User: A tyrosine stands on a strand of the target, a PF07588 family protein from Leptospira, flanked by loops bearing other aromatic and small polar residues. What does this site ask of an 85-residue minibinder?

The target sequence, possibly a single domain, is MGLVCVEQPPPPKYIFTTSSFGAVHNGNFGGISGADAFCQSHIPSNVPGTGIYKAMIVDGVNRVATTVGPNSTVGQVNWVFKPNQKYQRAEDGAIVMTTNGSGMFDFAGGARLENPFTQVKESGQWTGLNSDWTTWTSGGVPITCSSWNSSALNLYGLFGSSTSTDSEILKASASTGGNTTSSCSSNRTFYGPYNLGLVCVEQ

The starting binder is RNFRALDHEIDKEGNREVIIILSDGSTIEVLARASGELKIRYRTQDEEKDFTTSAKELGIDVKEDTADEIAEKVIDWVEEQLAKQ

The predicted pose of the binder on its target:
Amino acid sequence: MGLVCVEQPPPPKYIFTTSSFGAVHNGNFGGISGADAFCQSHIPSNVPGTGIYKAMIVDGVNRVATTVGPNSTVGQVNWVFKPNQKYQRAEDGAIVMTTNGSGMFDFAGGARLENPFTQVKESGQWTGLNSDWTTWTSGGVPITCSSWNSSALNLYGLFGSSTSTDSEILKASASTGGNTTSSCSSNRTFYGPYNLGLVCVEQ
Amino acid sequence: RNFRALDHEIDKEGNREVIIILSDGSTIEVLARASGELKIRYRTQDEEKDFTTSAKELGIDVKEDTADEIAEKVIDWVEEQLAKQ
Repeated sequence: MGLVCVEQPPPPKYIFTTSSFGAVHNGNFGGISGADAFCQSHIPSNVPGTGIYKAMIVDGVNRVATTVGPNSTVGQVNWVFKPNQKYQRAEDGAIVMTTNGSGMFDFAGGARLENPFTQVKESGQWTGLNSDWTTWTSGGVPITCSSWNSSALNLYGLFGSSTSTDSEILKASASTGGNTTSSCSSNRTFYGPYNLGLVCVEQ
Repeated sequence: RNFRALDHEIDKEGNREVIIILSDGSTIEVLARASGELKIRYRTQDEEKDFTTSAKELGIDVKEDTADEIAEKVIDWVEEQLAKQ
């Protein structure tokens, strides 16, 4: 007597936003590793607590998605999304996206995520990312709260909207009623407003 | 005048953000909407004040002025508002 086992595709990997359940933080995470620790310590109870999570955040040195654009891994360092991987959001299991071959999503041509990272209004995340997944700079300086090591009033970090399905998940725009950067001393923007945490990605 | 302006690209709706970092460590955040409305937040370690005004009142061209030009006009206006306090 033989059994024919049909392998099920692996389940999608989880994404969660910390701000959607009130876990907010200023720009001083203690660096990329501190941001990952923040993700790891805030795993929501409705997913297995044994998963490893890392922050969707860049500083241009220790974590870089790309240096050239969403369809290339040039310059990629310690990136948190797997290539060609389906991701579901922890809050309800809705599919957010399937990543491209570079572990990103190309928003060109009006392409959108299948679902936003969360349905919770005002949820936002520090990212440091430009709309094309490169590290955002102004005047040649990454806008990353000094590599996520500062909570100074006069330093700034770039953030995204958690409820968008376009590139605003990486870099919010003034059209959403909010700033595109926030003071590193803050965990909530005034215009928008956005409650600022992290997007955390199952490894 | 000693300041640094962070300029973000004009978004697809015509809105613009300029962040002004003053030499004393205080900041002025400017959200310029396509409508001409300006939302301005002045912050120091001790205080935070919000203002609403218009590009027309300040003589700002949201699309054509440089971030430095916007910053100069906004700083002048904010200092004037603070002096009224």

Model: Every structure and effect here comes from computational prediction, not measurement. The starting binder lays its strands across that tyrosine, target Tyr156, and the nearby loops. Each round mutates the binder and compares it with the incumbent, the best design so far.

User: What does p.His8Gln+p.Glu17Tyr do, in the first and second strands?

Model: It is predicted to impair binding. Gln8 keeps histidine's hydrogen bond to target Thr180 but loses its packing, including against Trp136. Tyr17 still touches target Asn179 but forfeits glutamate's hydrogen bonds along Asn179 to Thr181, a stretch that probably suits a carboxylate better. Either mutation could be responsible.

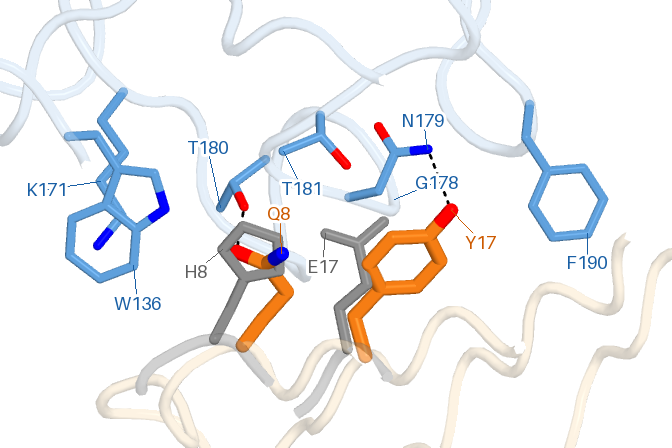
Binder p.His8Gln+p.Glu17Tyr near target Trp136, Asn179, Thr180 and Thr181, with old side chains gray, new ones orange and target residues blue. In every panel, a dashed line is a polar contact in that particular model; the text counts only contacts that most of the models share.

User: And p.Glu13Tyr+p.Glu29Tyr, in a loop and the third strand?

Model: This variant is expected to be a weaker binder. Tyr13 rests on target Ser175 just as glutamate does. Tyr29 gives up a hydrogen bond and packing with target Tyr156 to lie against Asn179, Phe190 and Tyr191. Binder Leu6 and Ile21 also leave that tyrosine, and the new contacts apparently fail to compensate.

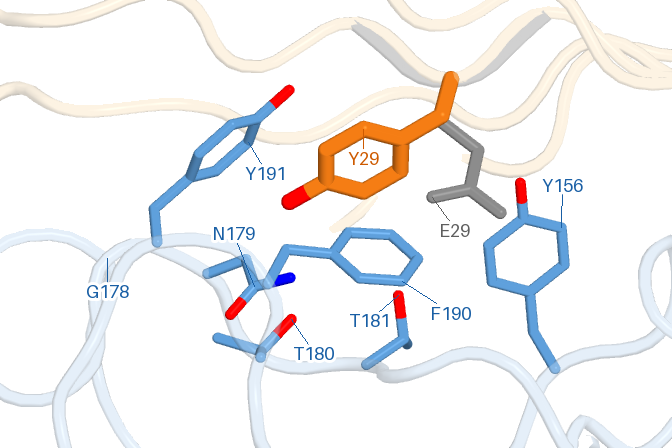
Binder p.Glu29Tyr among target Tyr156, Asn179, Phe190 and Tyr191, with the old binder overlaid on the new pose.

User: What about p.Ile19Val+p.Ile21Val, both in the second strand?

Model: The pair is expected to reduce affinity. Both isoleucines pack against target Tyr156, and valine is a carbon shorter, so it may cover the ring less well. The variant cannot be placed reliably, which leaves that explanation tentative.

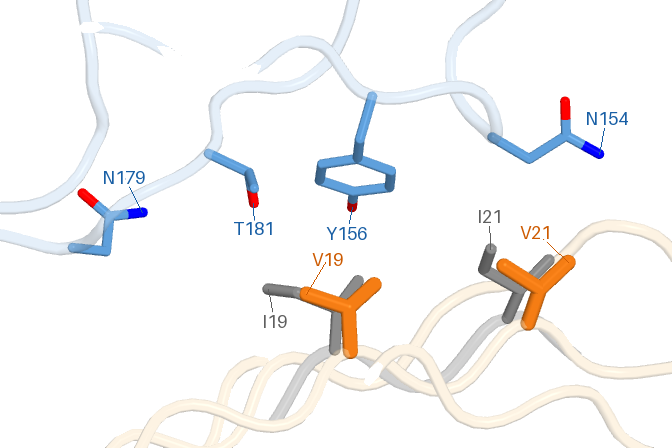
Binder p.Ile19Val+p.Ile21Val near target Asn154 and Tyr156.

User: How does p.Glu29Arg+p.Leu31Lys fare, in the third strand?

Model: It brings a large predicted loss. Long, positive side chains replace a hydrogen-bond partner of target Tyr156 and a hydrophobic neighbor of target Tyr191. They may suit these rings poorly, but the new pose is too uncertain to show how.

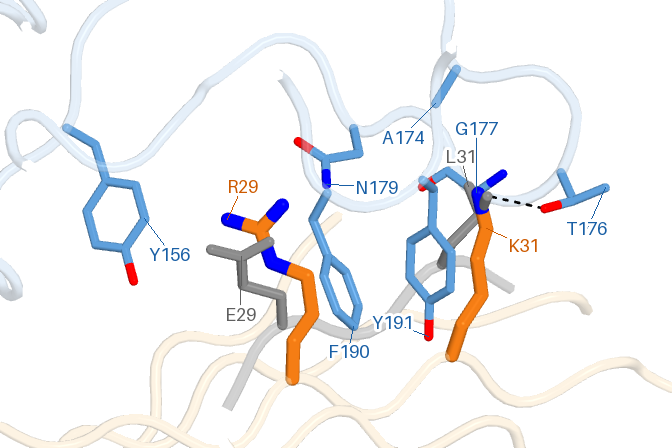
Binder p.Glu29Arg+p.Leu31Lys near target Tyr156, Phe190 and Tyr191.

User: What follows from p.Asn15Leu, in the second strand?

Model: A weaker binder is expected. Asn15 lies against target Ala174, in a loop of small residues where a polar amide may fit better than leucine. No dependable pose emerges to support that guess.

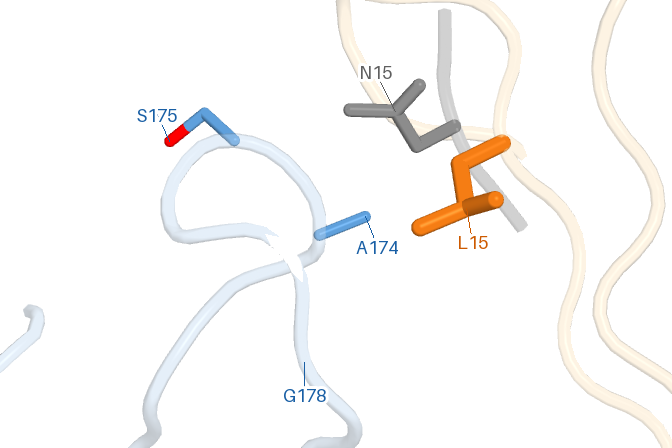
Binder p.Asn15Leu beside target Ala174, Ser175 and Gly178.

User: And p.Arg41Phe, in the fourth strand?

Model: This is predicted to improve binding greatly, and it becomes the incumbent. Arginine touches only target Phe190, whereas phenylalanine packs against both Phe190 and Tyr191. An uncharged ring probably suits this aromatic patch, since it can be buried without the cost of stripping water from a charge. Binder Glu17 also gains a hydrogen bond to target Thr181.

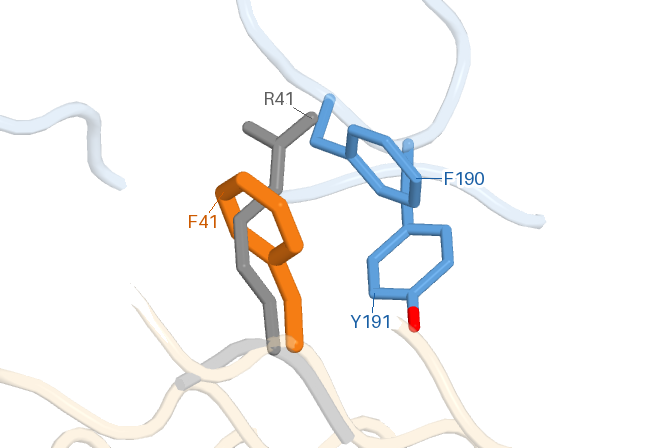
Binder p.Arg41Phe beside target Phe190 and Tyr191.

User: What about p.Lys39Asn+p.Gln45Glu, in the fourth strand and the following loop?

Model: Predicted binding is essentially unchanged, so the incumbent stays. Position 39 packs on target Tyr191 with either side chain, and position 45 only grazes target Leu153. Binder Arg33 picks up a hydrogen bond to the backbone of target Gly177, without evident benefit.

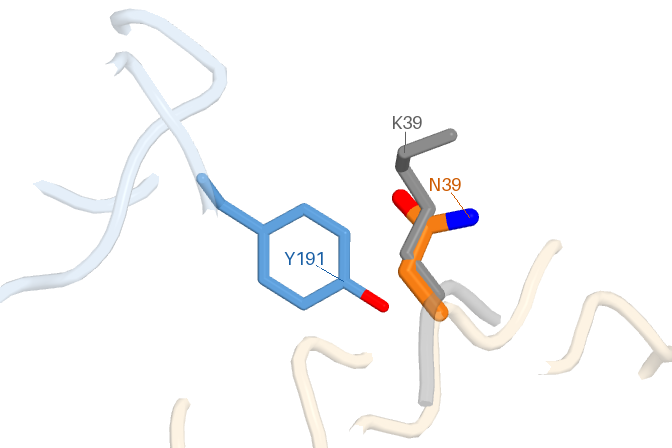
Binder p.Lys39Asn beside target Tyr191.

User: And p.Lys39Asn alone?

Model: Again, no real change in affinity is expected, and it is not kept. The same contacts with target Tyr191 and Gly177 appear, suggesting that lysine's length and charge matter little in this pose.

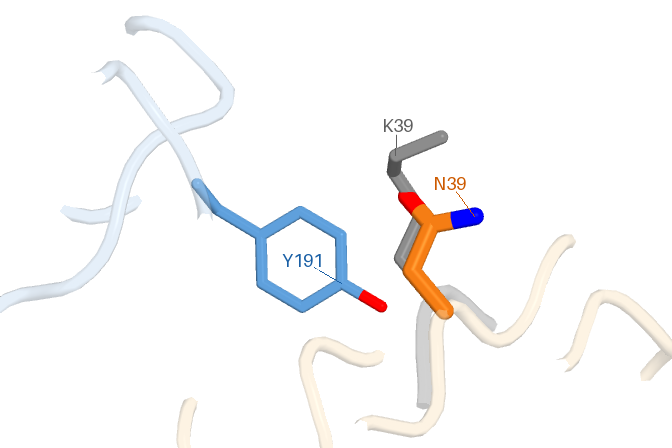
Binder p.Lys39Asn next to target Tyr191.

User: What does p.Asp7Leu do, in the first strand?

Model: It is predicted to impair binding. The backbone of Asp7 hydrogen-bonds to target Ser138, while Leu7 finds no lasting partner, and binder Leu6 slips off target Tyr156. Leucine has the same backbone groups, so the cause may be how the strand settles in this design.

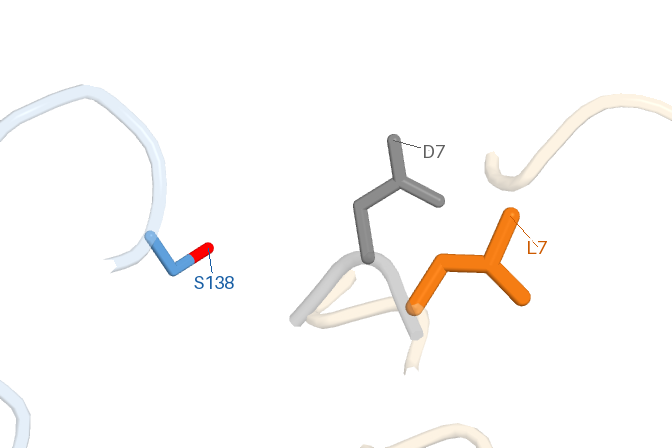
Binder p.Asp7Leu near target Ser138.

User: How about p.Arg43Asn, in the fourth strand?

Model: Affinity is expected to fall sharply. In the incumbent, Arg43 packs on target Leu153 and hydrogen-bonds to Tyr156. The shorter asparagine does neither and touches target Phe190 instead, while binder Glu17 loses its bonds to target Thr181. Arginine's long chain and hydrogen-donating tip seem well matched to this gap.

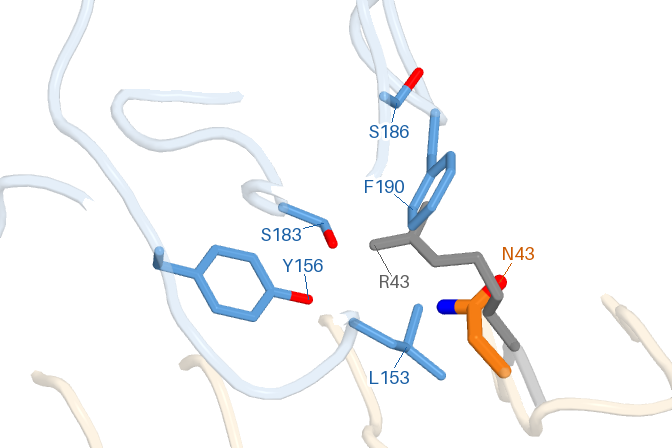
Binder p.Arg43Asn among target Leu153, Tyr156 and Phe190.

User: And p.Ile19Thr, in the second strand?

Model: The result is a predicted loss. Threonine still packs on target Tyr156, but it is smaller and more polar, and binder Glu17 again loses its bonds to target Thr181. As with the valine pair, isoleucine's hydrophobic bulk may be what is missing.

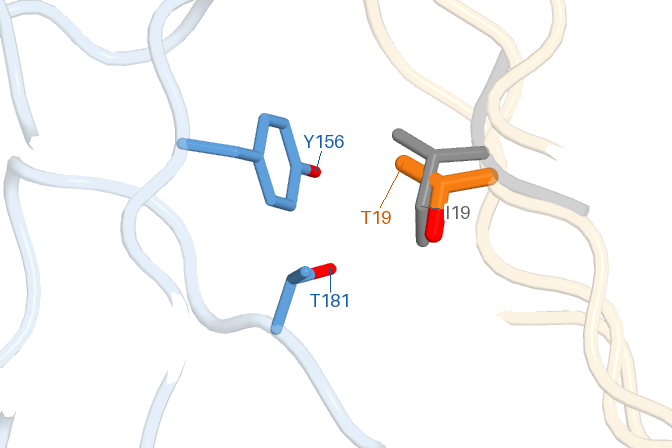
Binder p.Ile19Thr near target Tyr156 and Thr181.

User: What comes of p.Ala5Ser+p.Gln45Glu, in the first strand and the loop after the fourth?

Model: Together they are expected to enhance affinity, and both join the incumbent. The pose shifts, and position 45 goes from grazing target Leu153 to forming a backbone-to-backbone hydrogen bond with it. The backbone of binder Gly25 also bonds to target Asn154. Position 5 has no steady contact before or after, yet p.Gln45Glu shows no benefit alongside p.Lys39Asn, so neither mutation can take sole credit.

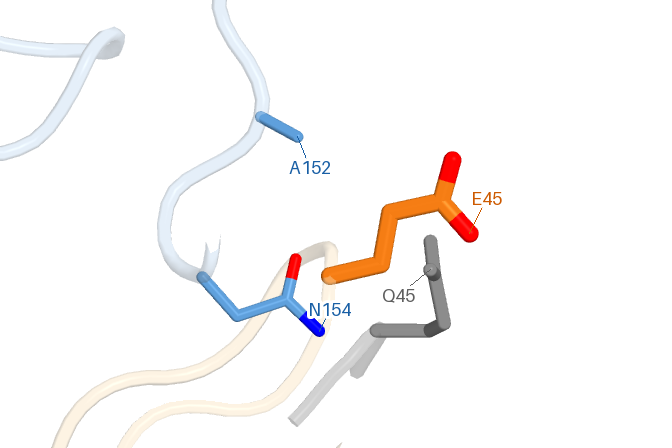
Binder p.Gln45Glu near target Ala152 and Asn154, with the old binder overlaid on the new pose.

User: What about p.Lys39Asn+p.Asp68Glu, the latter in the helix?

Model: This combination is expected to be a weaker binder. Lys39 now packs on target Phe190, whereas Asn39 touches Tyr191, and the bond from binder Gly25 to target Asn154 disappears. Neither acid at position 68 holds a target contact. Lysine may matter more in the shifted pose, though the effects cannot be separated.

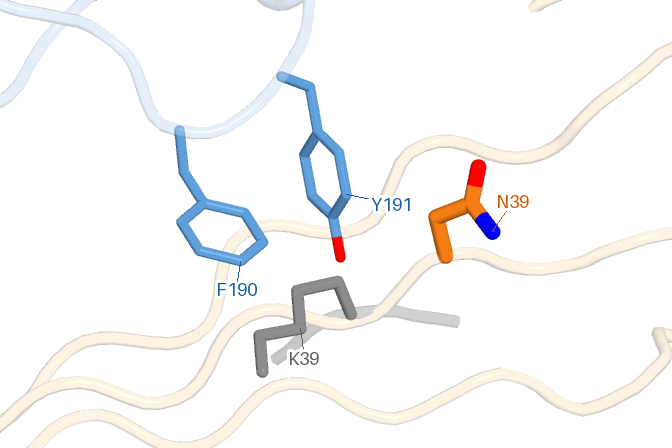
Binder p.Lys39Asn beside target Phe190 and Tyr191.

User: And p.Leu31Arg+p.Phe41Trp, in the third and fourth strands?

Model: They are predicted to impair binding severely. Arg31 gains a hydrogen bond to target Asn179 but loses leucine's contact with Phe190. Trp41 touches target Phe190 and Tyr191, where phenylalanine in this pose touches only Phe190. Binder Glu29 comes off target Tyr156, and binder Asn15 off target Ala174. The larger side chains may crowd the patch and displace their neighbors.

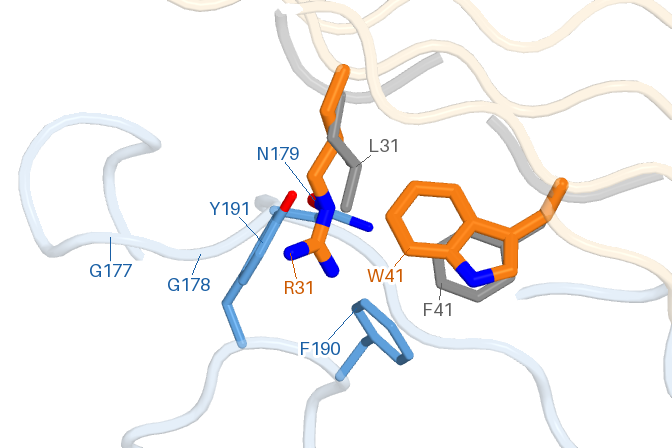
Binder p.Leu31Arg+p.Phe41Trp against target Asn179, Phe190 and Tyr191.

User: What does p.Gly25Asp do, in the third strand?

Model: A much weaker binder is expected. Glycine bonds to target Asn154 through its backbone; aspartate packs against the same residue and hydrogen-bonds through its side chain instead. Binder Asp11 loses its packing on target Ala174, and binder Arg33 on target Tyr191. Having no side chain probably lets glycine approach more closely or adopt a shape that aspartate resists.

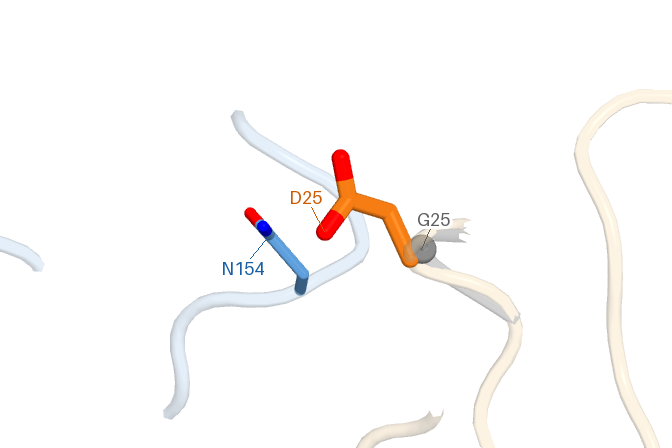
Binder p.Gly25Asp beside target Asn154, with the old binder overlaid on the new pose.

User: How about p.Asp11Asn+p.Glu45Lys, in the first strand and the loop after the fourth?

Model: The predicted loss is large, and the pose shifts. Asp11 packs on target Ala174 and Ser175 and bonds to the latter's backbone, whereas Asn11 bonds to Ser173 instead. Lys45 merely brushes target Leu153, losing the backbone bond, and binder Gly25 lets go of target Asn154. Either acid could be helping to hold the incumbent's pose.

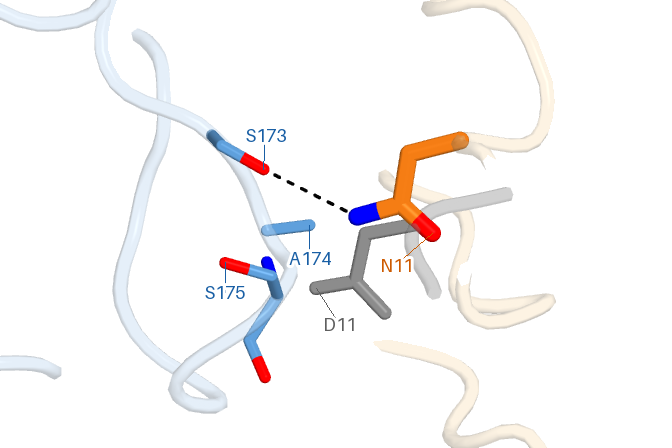
Binder p.Asp11Asn near target Ser173, Ala174 and Ser175.

User: And p.Asp7Leu+p.Asp68Glu, in the first strand and the helix?

Model: This variant is expected to be a stronger binder and becomes the incumbent. Asp7 hardly reaches target Ser138 here, while Leu7 packs on Trp136, a natural partner for a hydrophobic side chain. Binder His8 loses that tryptophan and its bond to target Thr180, but binder Glu9 gains a salt bridge with target Lys171. Position 68 still makes no steady contact. Each mutation also appears in an earlier predicted loss, so the benefit seems to depend on their pairing or on the shifted pose.

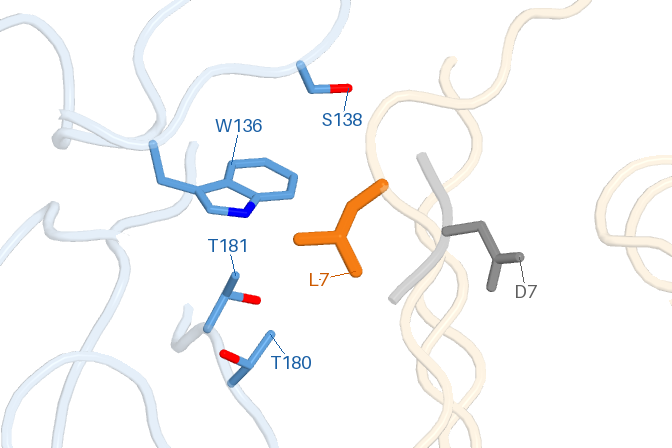
Binder p.Asp7Leu near target Trp136, Ser138, Thr180 and Thr181.

User: Which design comes out best overall?

Model: The one carrying p.Ala5Ser+p.Asp7Leu+p.Arg41Phe+p.Gln45Glu+p.Asp68Glu. It is expected to be a much stronger binder than the start, and its interface is modelled with confidence.

Its sequence is RNFRSLLHEIDKEGNREVIIILSDGSTIEVLARASGELKIFYRTEDEEKDFTTSAKELGIDVKEDTAEEIAEKVIDWVEEQLAKQ

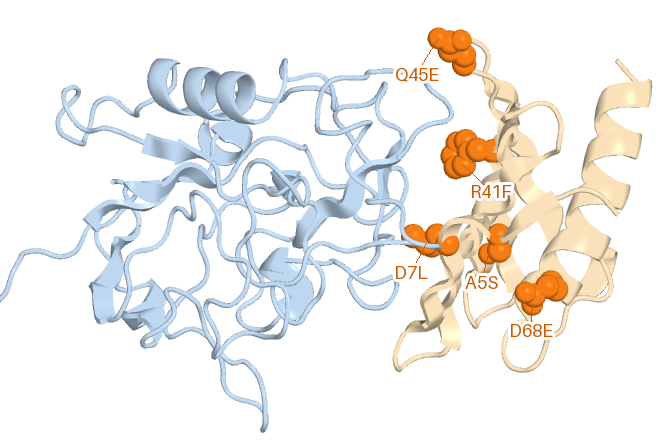
The final complex, with the target pale blue, the binder pale orange and side chains that differ from the start as orange spheres.

User: So what does this target want from a binder?

Model: The predictions favor hydrophobic cover for its aromatic residues, bordered by well-placed hydrogen bonds. Target Tyr156 is central: binder Ile19 and Glu29 pack against it, while binder Thr27 and the long Arg43 hydrogen-bond to it. The target's Phe190 and Tyr191 patch suits binder Leu31 and Phe41, the latter being the clearest single predicted gain.

At the edges, the predictions favor binder Gly25 and Glu45, whose backbones meet target Asn154 and Leu153. Binder Asp11, Asn15 and Glu17 supply polar side chains along the target stretch from Ala174 to Thr181. In the final context, binder Leu7 covers target Trp136, and binder Glu9 pairs with target Lys171.

The predictions argue against shortening binder Arg43, making Ile19 smaller and polar, or putting aspartate at 25 or leucine at 15. Positive charge at binder position 31, tryptophan at 41 and removal of the acids at 11, 17, 29 and 45 also look unfavorable, though that evidence comes only from paired mutations.